The target is a 4'-phosphopantetheinyl transferase domain-containing protein from Oomycota, possibly just one domain of it: MAPRVFGVGVDVALVSRFERSFARFGERLLRRAFHPTEIAEFYARPSAERATFLASRWAVKEATFKAFQRYRVPFPEIHAVRRGLERPAVPTALPVTEHSKALRLQFSGETEALAKRLRLVEPHVSISHDGDYAVAYVLLQQEVDGELSETMTS

The starting binder is a nanobody (VHH): EVQLVESGGGLVQPGGSLRLSCTTSTSSKTILVMGWYRQAPGKQRELVASITDDGEKYYADSMKGRFTISRDNARNTVFLEMNNLTTEDTAVYYCNAVFLDRGDRLNQYWGQGTQVTVSS

The site centers on a helical stretch of the target that displays Pro36, Thr37, Ile39, Ala40, Glu41, Tyr43 and Ala44. Arg45 and Pro46 follow in a loop, and Arg82 and Lys101 lie on nearby strands. Residues are numbered sequentially along each chain, without an antibody numbering scheme. All structures here are predictions, and the binding outcomes are computed from their interfaces rather than measured.

At the start, the binder's CDR1 loop rests Leu32 on target Ala40 and Val33 on Ala44. In CDR2, Ser50 hydrogen-bonds to the backbone of Ala44, Tyr58 hydrogen-bonds to Glu41, and Glu56 forms a salt bridge with Lys101. CDR3 sets Val98 against Tyr43, Leu100 against Pro36 and Leu106 against Ile39. Every mutation is made in the binder, and each mutant is built from and compared with the working design, the best so far.

The first mutant, Val98Ile in CDR3, ranks far better and becomes the working design. Valine packed against target Tyr43, whereas isoleucine, one carbon larger, only grazes Tyr43 and Ala40. The gain seems to come from a small resettling of the whole interface. Binder Leu32 picks up Thr37, Val33 picks up Ala40, and Asp54 forms a salt bridge with Arg82. Glu56 trades its bridge to Lys101 for one to Arg82, and framework Asp61 no longer sits near the target's similarly charged Glu49.

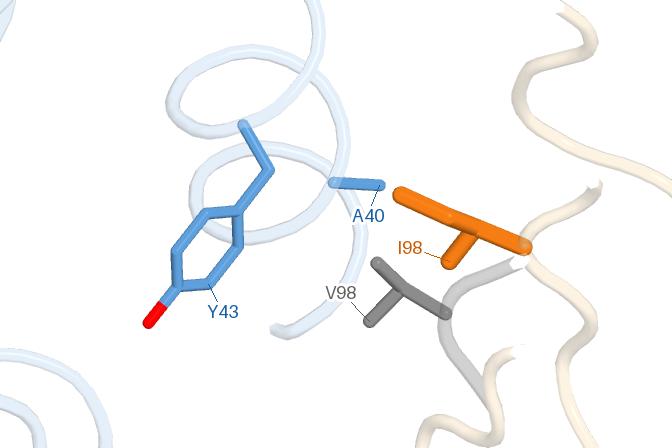
Val98Ile beside Ala40 and Tyr43, with the old side chain gray, the new one orange and target residues blue. In every panel, a dashed line is a polar contact in that particular model; some don't hold up in repeat predictions, and the text doesn't count them.

With Leu32Gly, Asp54Glu and Tyr58Leu, predicted binding is far weaker, and no reliable pose emerges. Glycine removes the side chain that covered target Thr37 and Ala40, while glutamate lengthens the acid paired with Arg82. Leucine cannot make Tyr58's hydrogen bonds to Glu41 and Arg45. Any of these could be responsible.

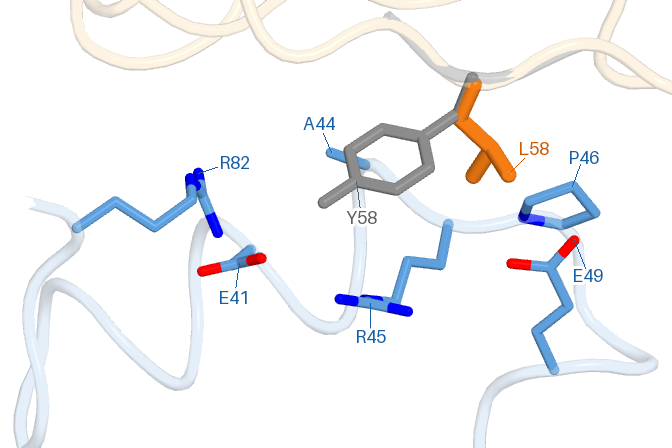
Tyr58Leu overlaid on the earlier pose, near target Glu41, Ala44, Arg45 and Pro46.

Ser50Phe with Asp54Gln, both in CDR2, is predicted to be severely damaging. Serine lay against target Ala44 and bonded to its backbone, a close approach that probably leaves little room for a ring. Glutamine can hydrogen-bond but lacks the charge for a salt bridge with Arg82. The mutant has no dependable placement on the target.

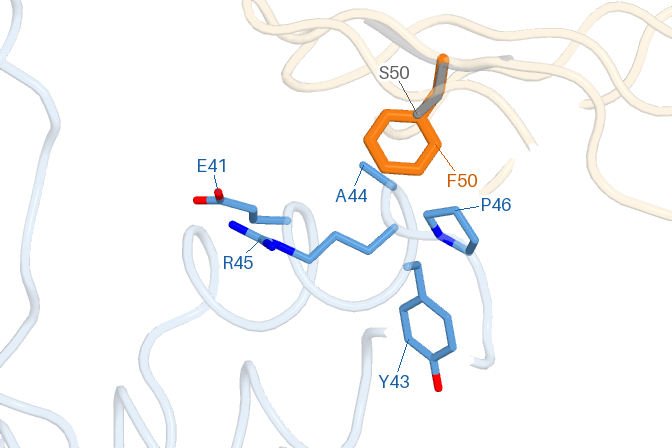
Ser50Phe overlaid on the earlier pose, with target Glu41, Tyr43, Ala44 and Arg45.

Combining Val33Arg and Ser50Arg gives a much poorer predicted binder, whose position is left uncertain. Both original residues are small and touch target Ala44, and Val33 also covers Ala40. Alanines expose little more than a methyl group, so the partner must come close. Long, charged arginines are likely to crowd such a surface.

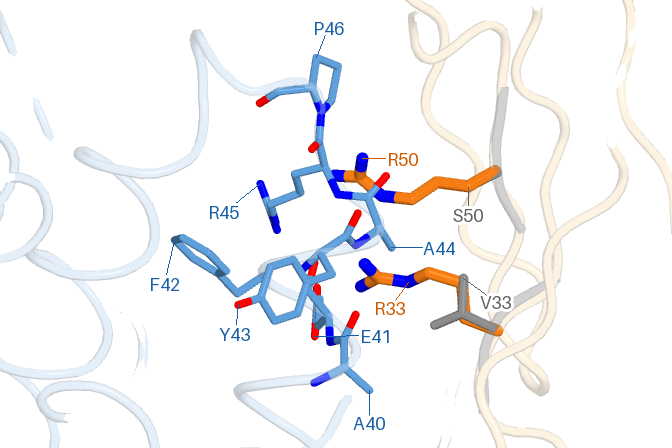
Val33Arg and Ser50Arg overlaid on the earlier pose, around target Ala40, Glu41 and Ala44.

The mutant carrying Ser50Ala, Glu56Arg and Leu106Thr ranks far worse and yields no trustworthy pose. Alanine should fit at position 50, but it has no hydroxyl to offer the backbone of target Ala44. Arginine at 56 puts a positive charge where an acid paired with Arg82. Threonine offers less nonpolar surface than leucine to Pro36, Ile39 and Ala40.

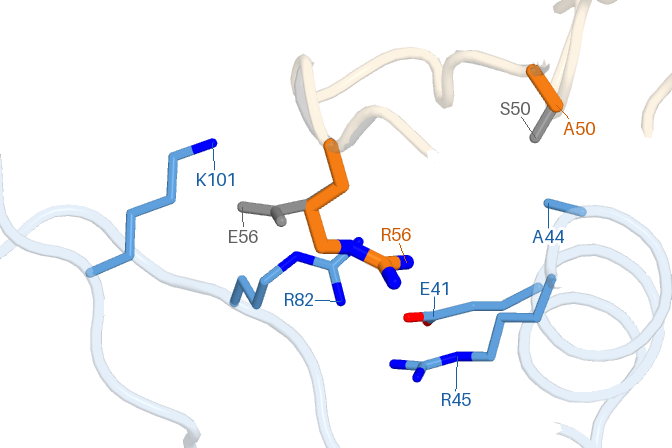
Glu56Arg and Ser50Ala overlaid on the earlier pose, near target Ala44, Arg82 and Lys101.

Predicted binding is also much weaker with Val33Leu, Tyr58Phe and Leu106Met. These look conservative, yet the complex cannot be modelled with confidence. Phenylalanine keeps the ring that lay on target Ala44, Arg45 and Pro46 but drops the hydrogen-bonding hydroxyl. The other mutations reshape the side chains over Ala40, so hydrophobicity alone may not be enough there.

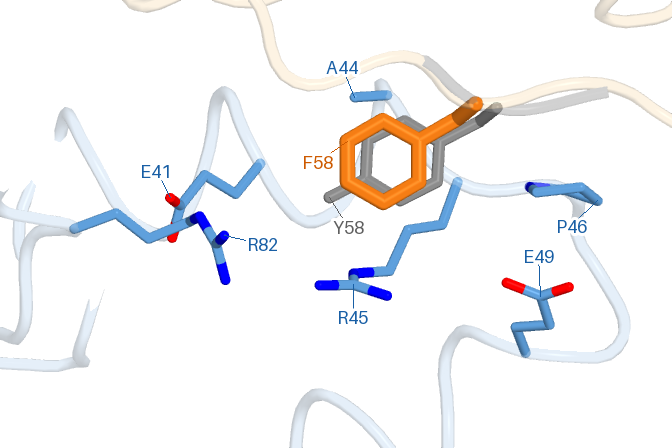
Tyr58Phe among target Glu41, Ala44, Arg45 and Pro46.

Val33Met, Tyr58Glu and Ile98Tyr together rank far worse, without a settled pose. Glutamate at 58 gives up the ring and would bring a negative charge toward target Glu41. Methionine and tyrosine both add bulk near Ala40, where valine and isoleucine fitted. Repulsion and crowding are both plausible causes.

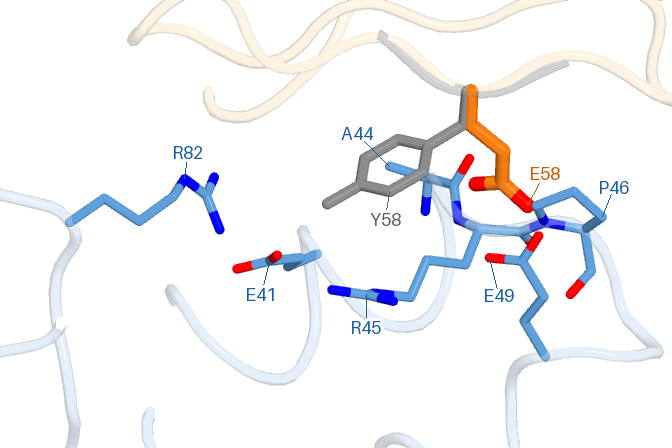
Tyr58Glu overlaid on the earlier pose, near target Glu41, Arg45, Pro46 and Glu49.

Next come Leu32Tyr, Val33Leu and Asp54Tyr, which make a far poorer predicted binder. Both CDR1 side chains grow where they met target Thr37, Ala40 and Ala44, and position 54 loses the charge that paired with Arg82. No convincing pose is found, so the clashes one might expect remain conjecture.

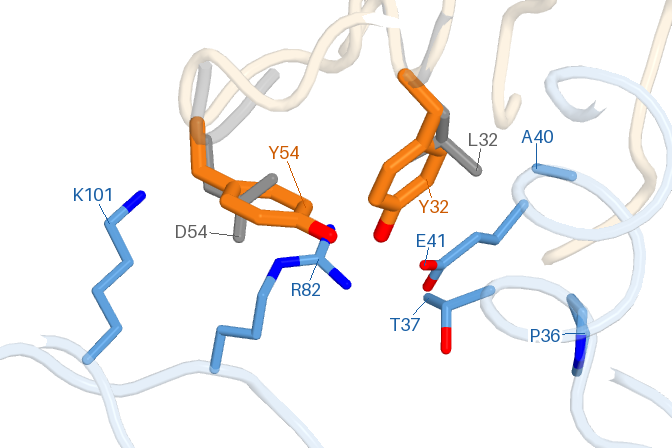
Asp54Tyr and Leu32Tyr overlaid on the earlier pose, with target Thr37, Ala40, Arg82 and Lys101.

The combination of Leu32Phe, Ser50Thr and Asp54Glu is predicted to be highly damaging. Each keeps its chemical class: a hydrophobe for target Thr37 and Ala40, a hydroxyl for Ala44 and an acid for Arg82. Each is also larger, and the binder no longer docks convincingly. Size may matter as much as chemistry at one or more of these positions.

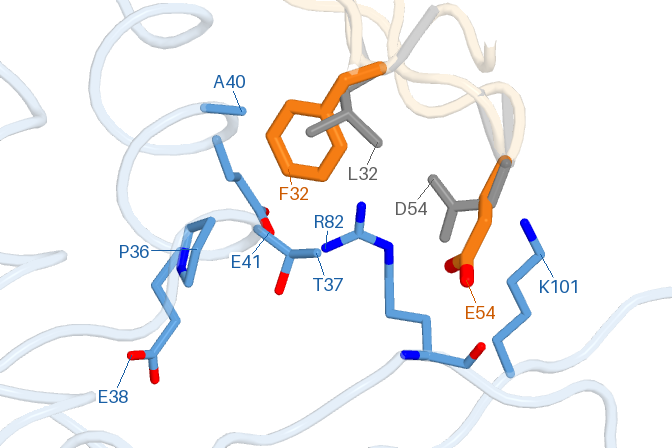
Leu32Phe and Asp54Glu overlaid on the earlier pose, near target Thr37, Ala40, Arg82 and Lys101.

For Thr52Ile, Glu56Ser and Leu106Asn, predicted binding is far weaker. Binder Thr52 only brushed target Ala44 and Arg82, so the other mutations have more contact to lose. Serine cannot replace the salt bridge from Glu56 to Arg82, and polar asparagine seems ill suited to Pro36 and Ile39. The pose is too uncertain to check either idea.

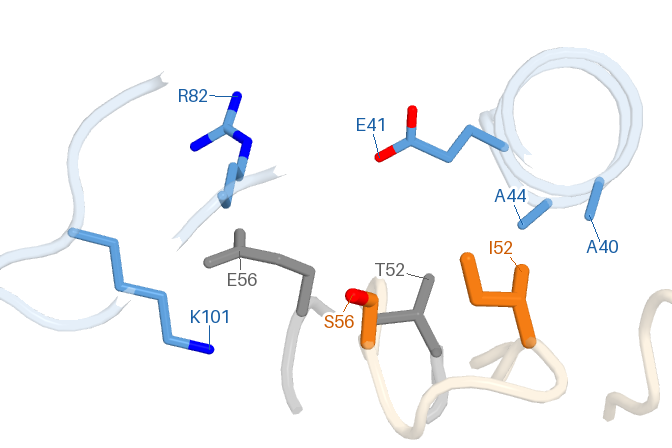
Thr52Ile and Glu56Ser near target Ala44, Arg82 and Lys101.

Leu32Trp with Asp104Phe ranks worse, and the binder adopts a different pose. Position 32 leaves target Thr37 and Ala40 for Phe25, Arg28, Leu29 and Arg32. Position 104, formerly just skimming Pro36, now lies against Arg17, Phe18, Ser21, Leu29, Phe34 and Trp58. The new aromatics seem to favor another, partly hydrophobic patch, but their extensive packing does not make a better design.

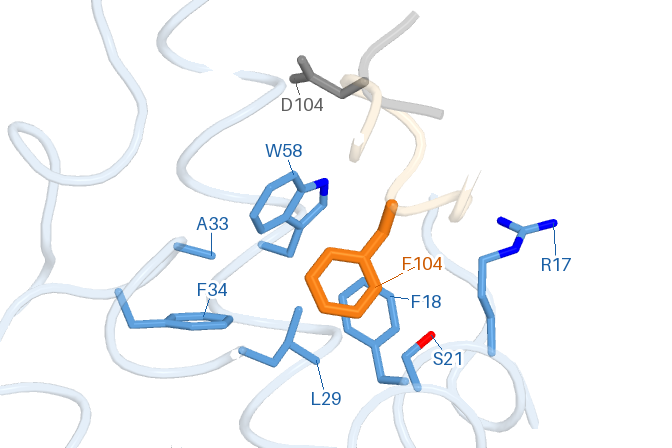
Asp104Phe near target Phe18, Leu29, Phe34 and Trp58, with the old binder overlaid on the new pose.

Arg102Ser, in CDR3, is predicted to be tolerated: it ranks about the same and is not carried forward. Neither side chain makes a lasting contact with the target, which probably explains why removing a long, charged residue matters so little.

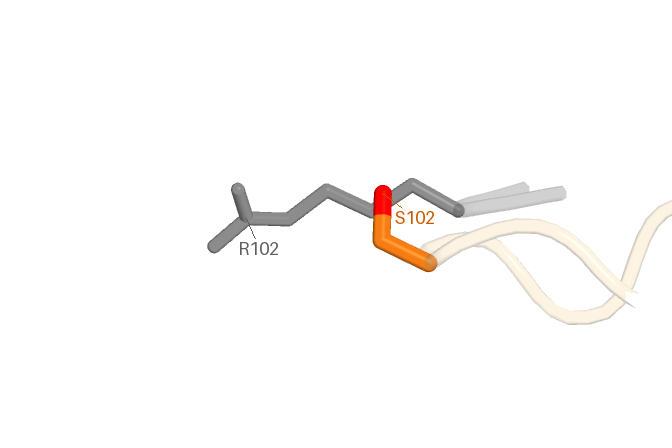
Arg102Ser, with no target residue close enough to be drawn.

Leu106Phe, also in CDR3, ranks far worse. Leucine fitted against target Pro36, Ile39 and Ala40, whereas phenylalanine leaves the binder without a credible pose. Here a single mutation accounts for the result. Both residues are hydrophobic, so the likely problem is the size and shape of the rigid ring.

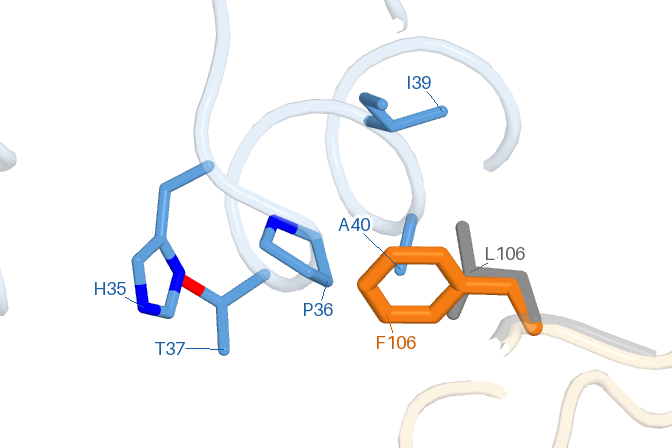
Leu106Phe overlaid on the earlier pose, beside target Pro36, Ile39 and Ala40.

With Phe99Leu, Asp101Gly and Asp104Asn, predicted binding is stronger, and all three enter the working design. Binder positions 99 and 101 have no steady target contact before or after. Asn104 packs against Pro36, which aspartate only skimmed, and Tyr58 adds packing on Glu41. A neutral amide may sit more comfortably than a charge beside proline, and glycine may let CDR3 relax, but the credit cannot be divided.

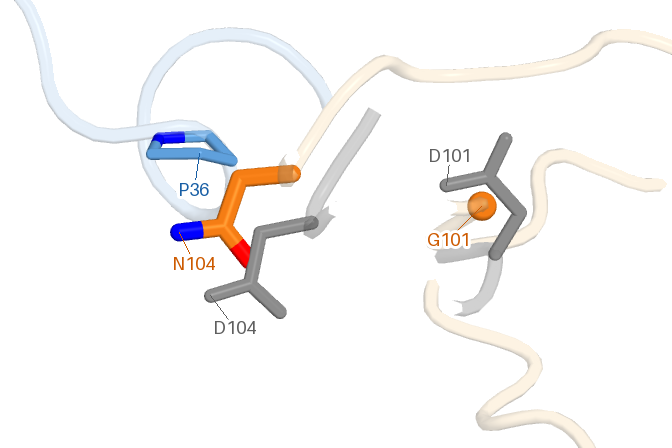
Asp104Asn and Asp101Gly, with target Pro36.

Ser50Met alone produces a much poorer predicted binder. The hydrogen bond to the backbone of target Ala44 disappears, and methionine lies against Thr37 in a different pose. This isolates position 50 as sensitive. Since alanine and threonine also appeared only in poorer mutants, the site may need both serine's hydroxyl and its small size.

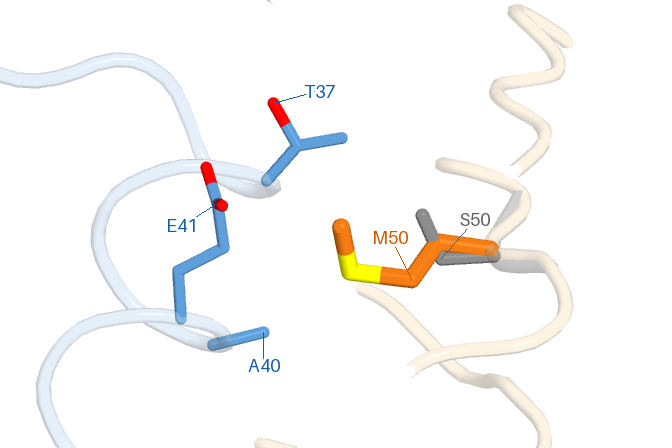
Ser50Met near target Thr37, Ala40 and Glu41, with the old binder overlaid on the new pose.

Leu106Ile with Gln108Phe is predicted to be advantageous, and the pair joins the working design. Ile106 keeps target Pro36 and Ile39 but gives up Ala40, against which binder Ile98 now packs. Gln108 had no steady contact, whereas Phe108 rests on Tyr43. That aromatic pairing is an appealing explanation, although neither mutation is tested alone.

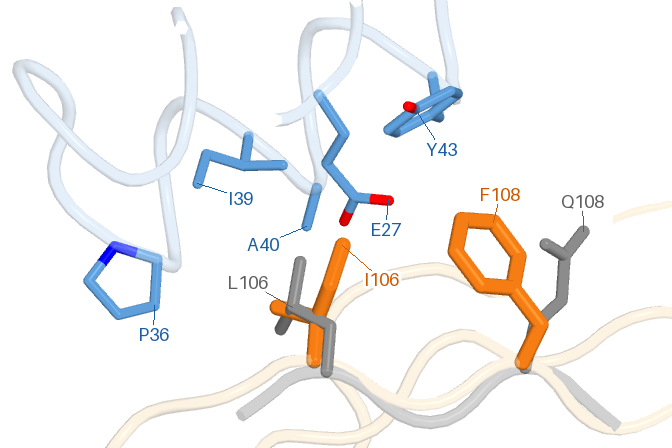
Leu106Ile and Gln108Phe with target Pro36, Ile39, Ala40 and Tyr43.

Predicted binding becomes far weaker with Ser50Pro and Tyr59Phe, and no firm pose remains. Binder Tyr59 made only glancing contact with target Pro46. Proline at 50 is the likelier culprit, since it removes the hydroxyl that bonded to Ala44 and may distort the binder's backbone.

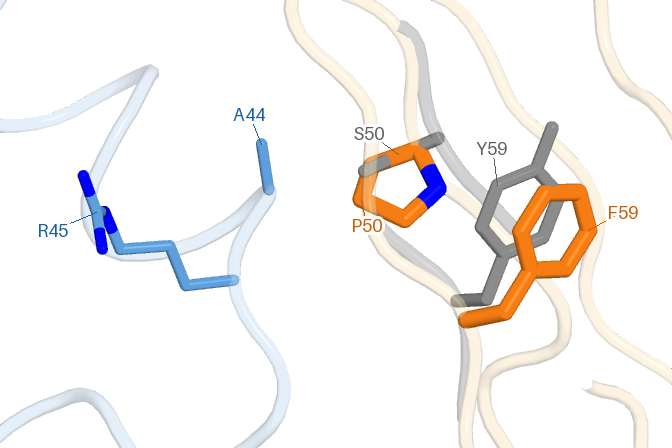
Ser50Pro and Tyr59Phe overlaid on the earlier pose, near target Ala44 and Arg45.

The CDR2 mutant Thr52Ser, Asp54Leu and Tyr59Pro ranks far worse. Leu54 packs against target Val81, but the salt bridge to Arg82 and the backbone hydrogen bond to Lys101 are gone. Ser52 loses threonine's light touch on Arg82, while Pro59 still grazes Pro46. Elsewhere, binder Leu32 loses Thr37, Tyr58 loses Pro46 and its hydrogen bond to Arg45, and Asp61 again approaches target Glu49. The new nonpolar contact apparently cannot offset this wider loosening.

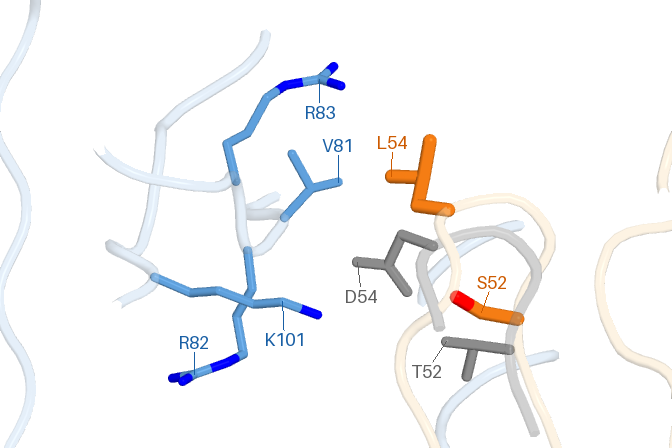
Asp54Leu and Thr52Ser near target Val81, Arg82 and Lys101.

The best design overall carries Val98Ile, Phe99Leu, Asp101Gly, Asp104Asn, Leu106Ile and Gln108Phe, all in CDR3. It ranks far better than the start, though its predicted interface is only moderately confident. Its sequence is: EVQLVESGGGLVQPGGSLRLSCTTSTSSKTILVMGWYRQAPGKQRELVASITDDGEKYYADSMKGRFTISRDNARNTVFLEMNNLTTEDTAVYYCNAILLGRGNRINFYWGQGTQVTVSS

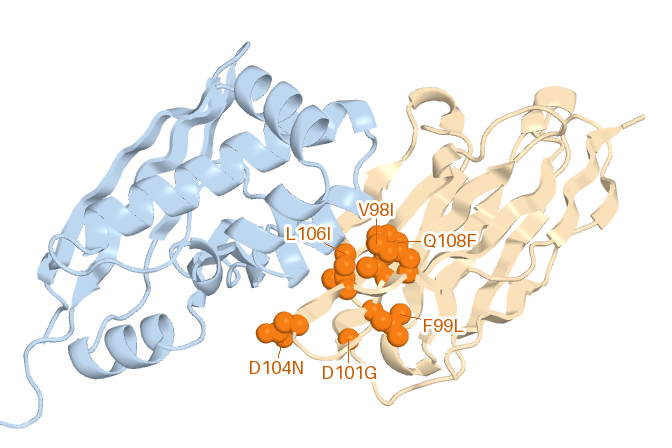
The final complex, with the target pale blue, the binder pale orange and the side chains that differ from the start shown as orange spheres.

For this target, the predictions favor a close, nonpolar fit over the helix, flanked by polar contacts. Binder Leu32, Val33 and Ile98 cover Thr37, Ala40 and Ala44. Leu100, Ile106 and neutral Asn104 meet Pro36, with Ile106 also reaching Ile39, and aromatic Phe108 meets Tyr43. In CDR2, the favored residues are a small serine at 50 for the backbone of Ala44, a tyrosine at 58 to pack and hydrogen-bond at Glu41 and Arg45, and acids at 54 and 56 for Arg82.

The predictions most directly disfavor methionine at 50 and phenylalanine at 106. Evidence from combined mutations also argues against enlarging 32 or 33, replacing Tyr58, making 106 polar, or altering the acids facing Arg82. Like charges across the interface are probably best avoided too, although binder Arg105 still lies near target Arg31 in the best design.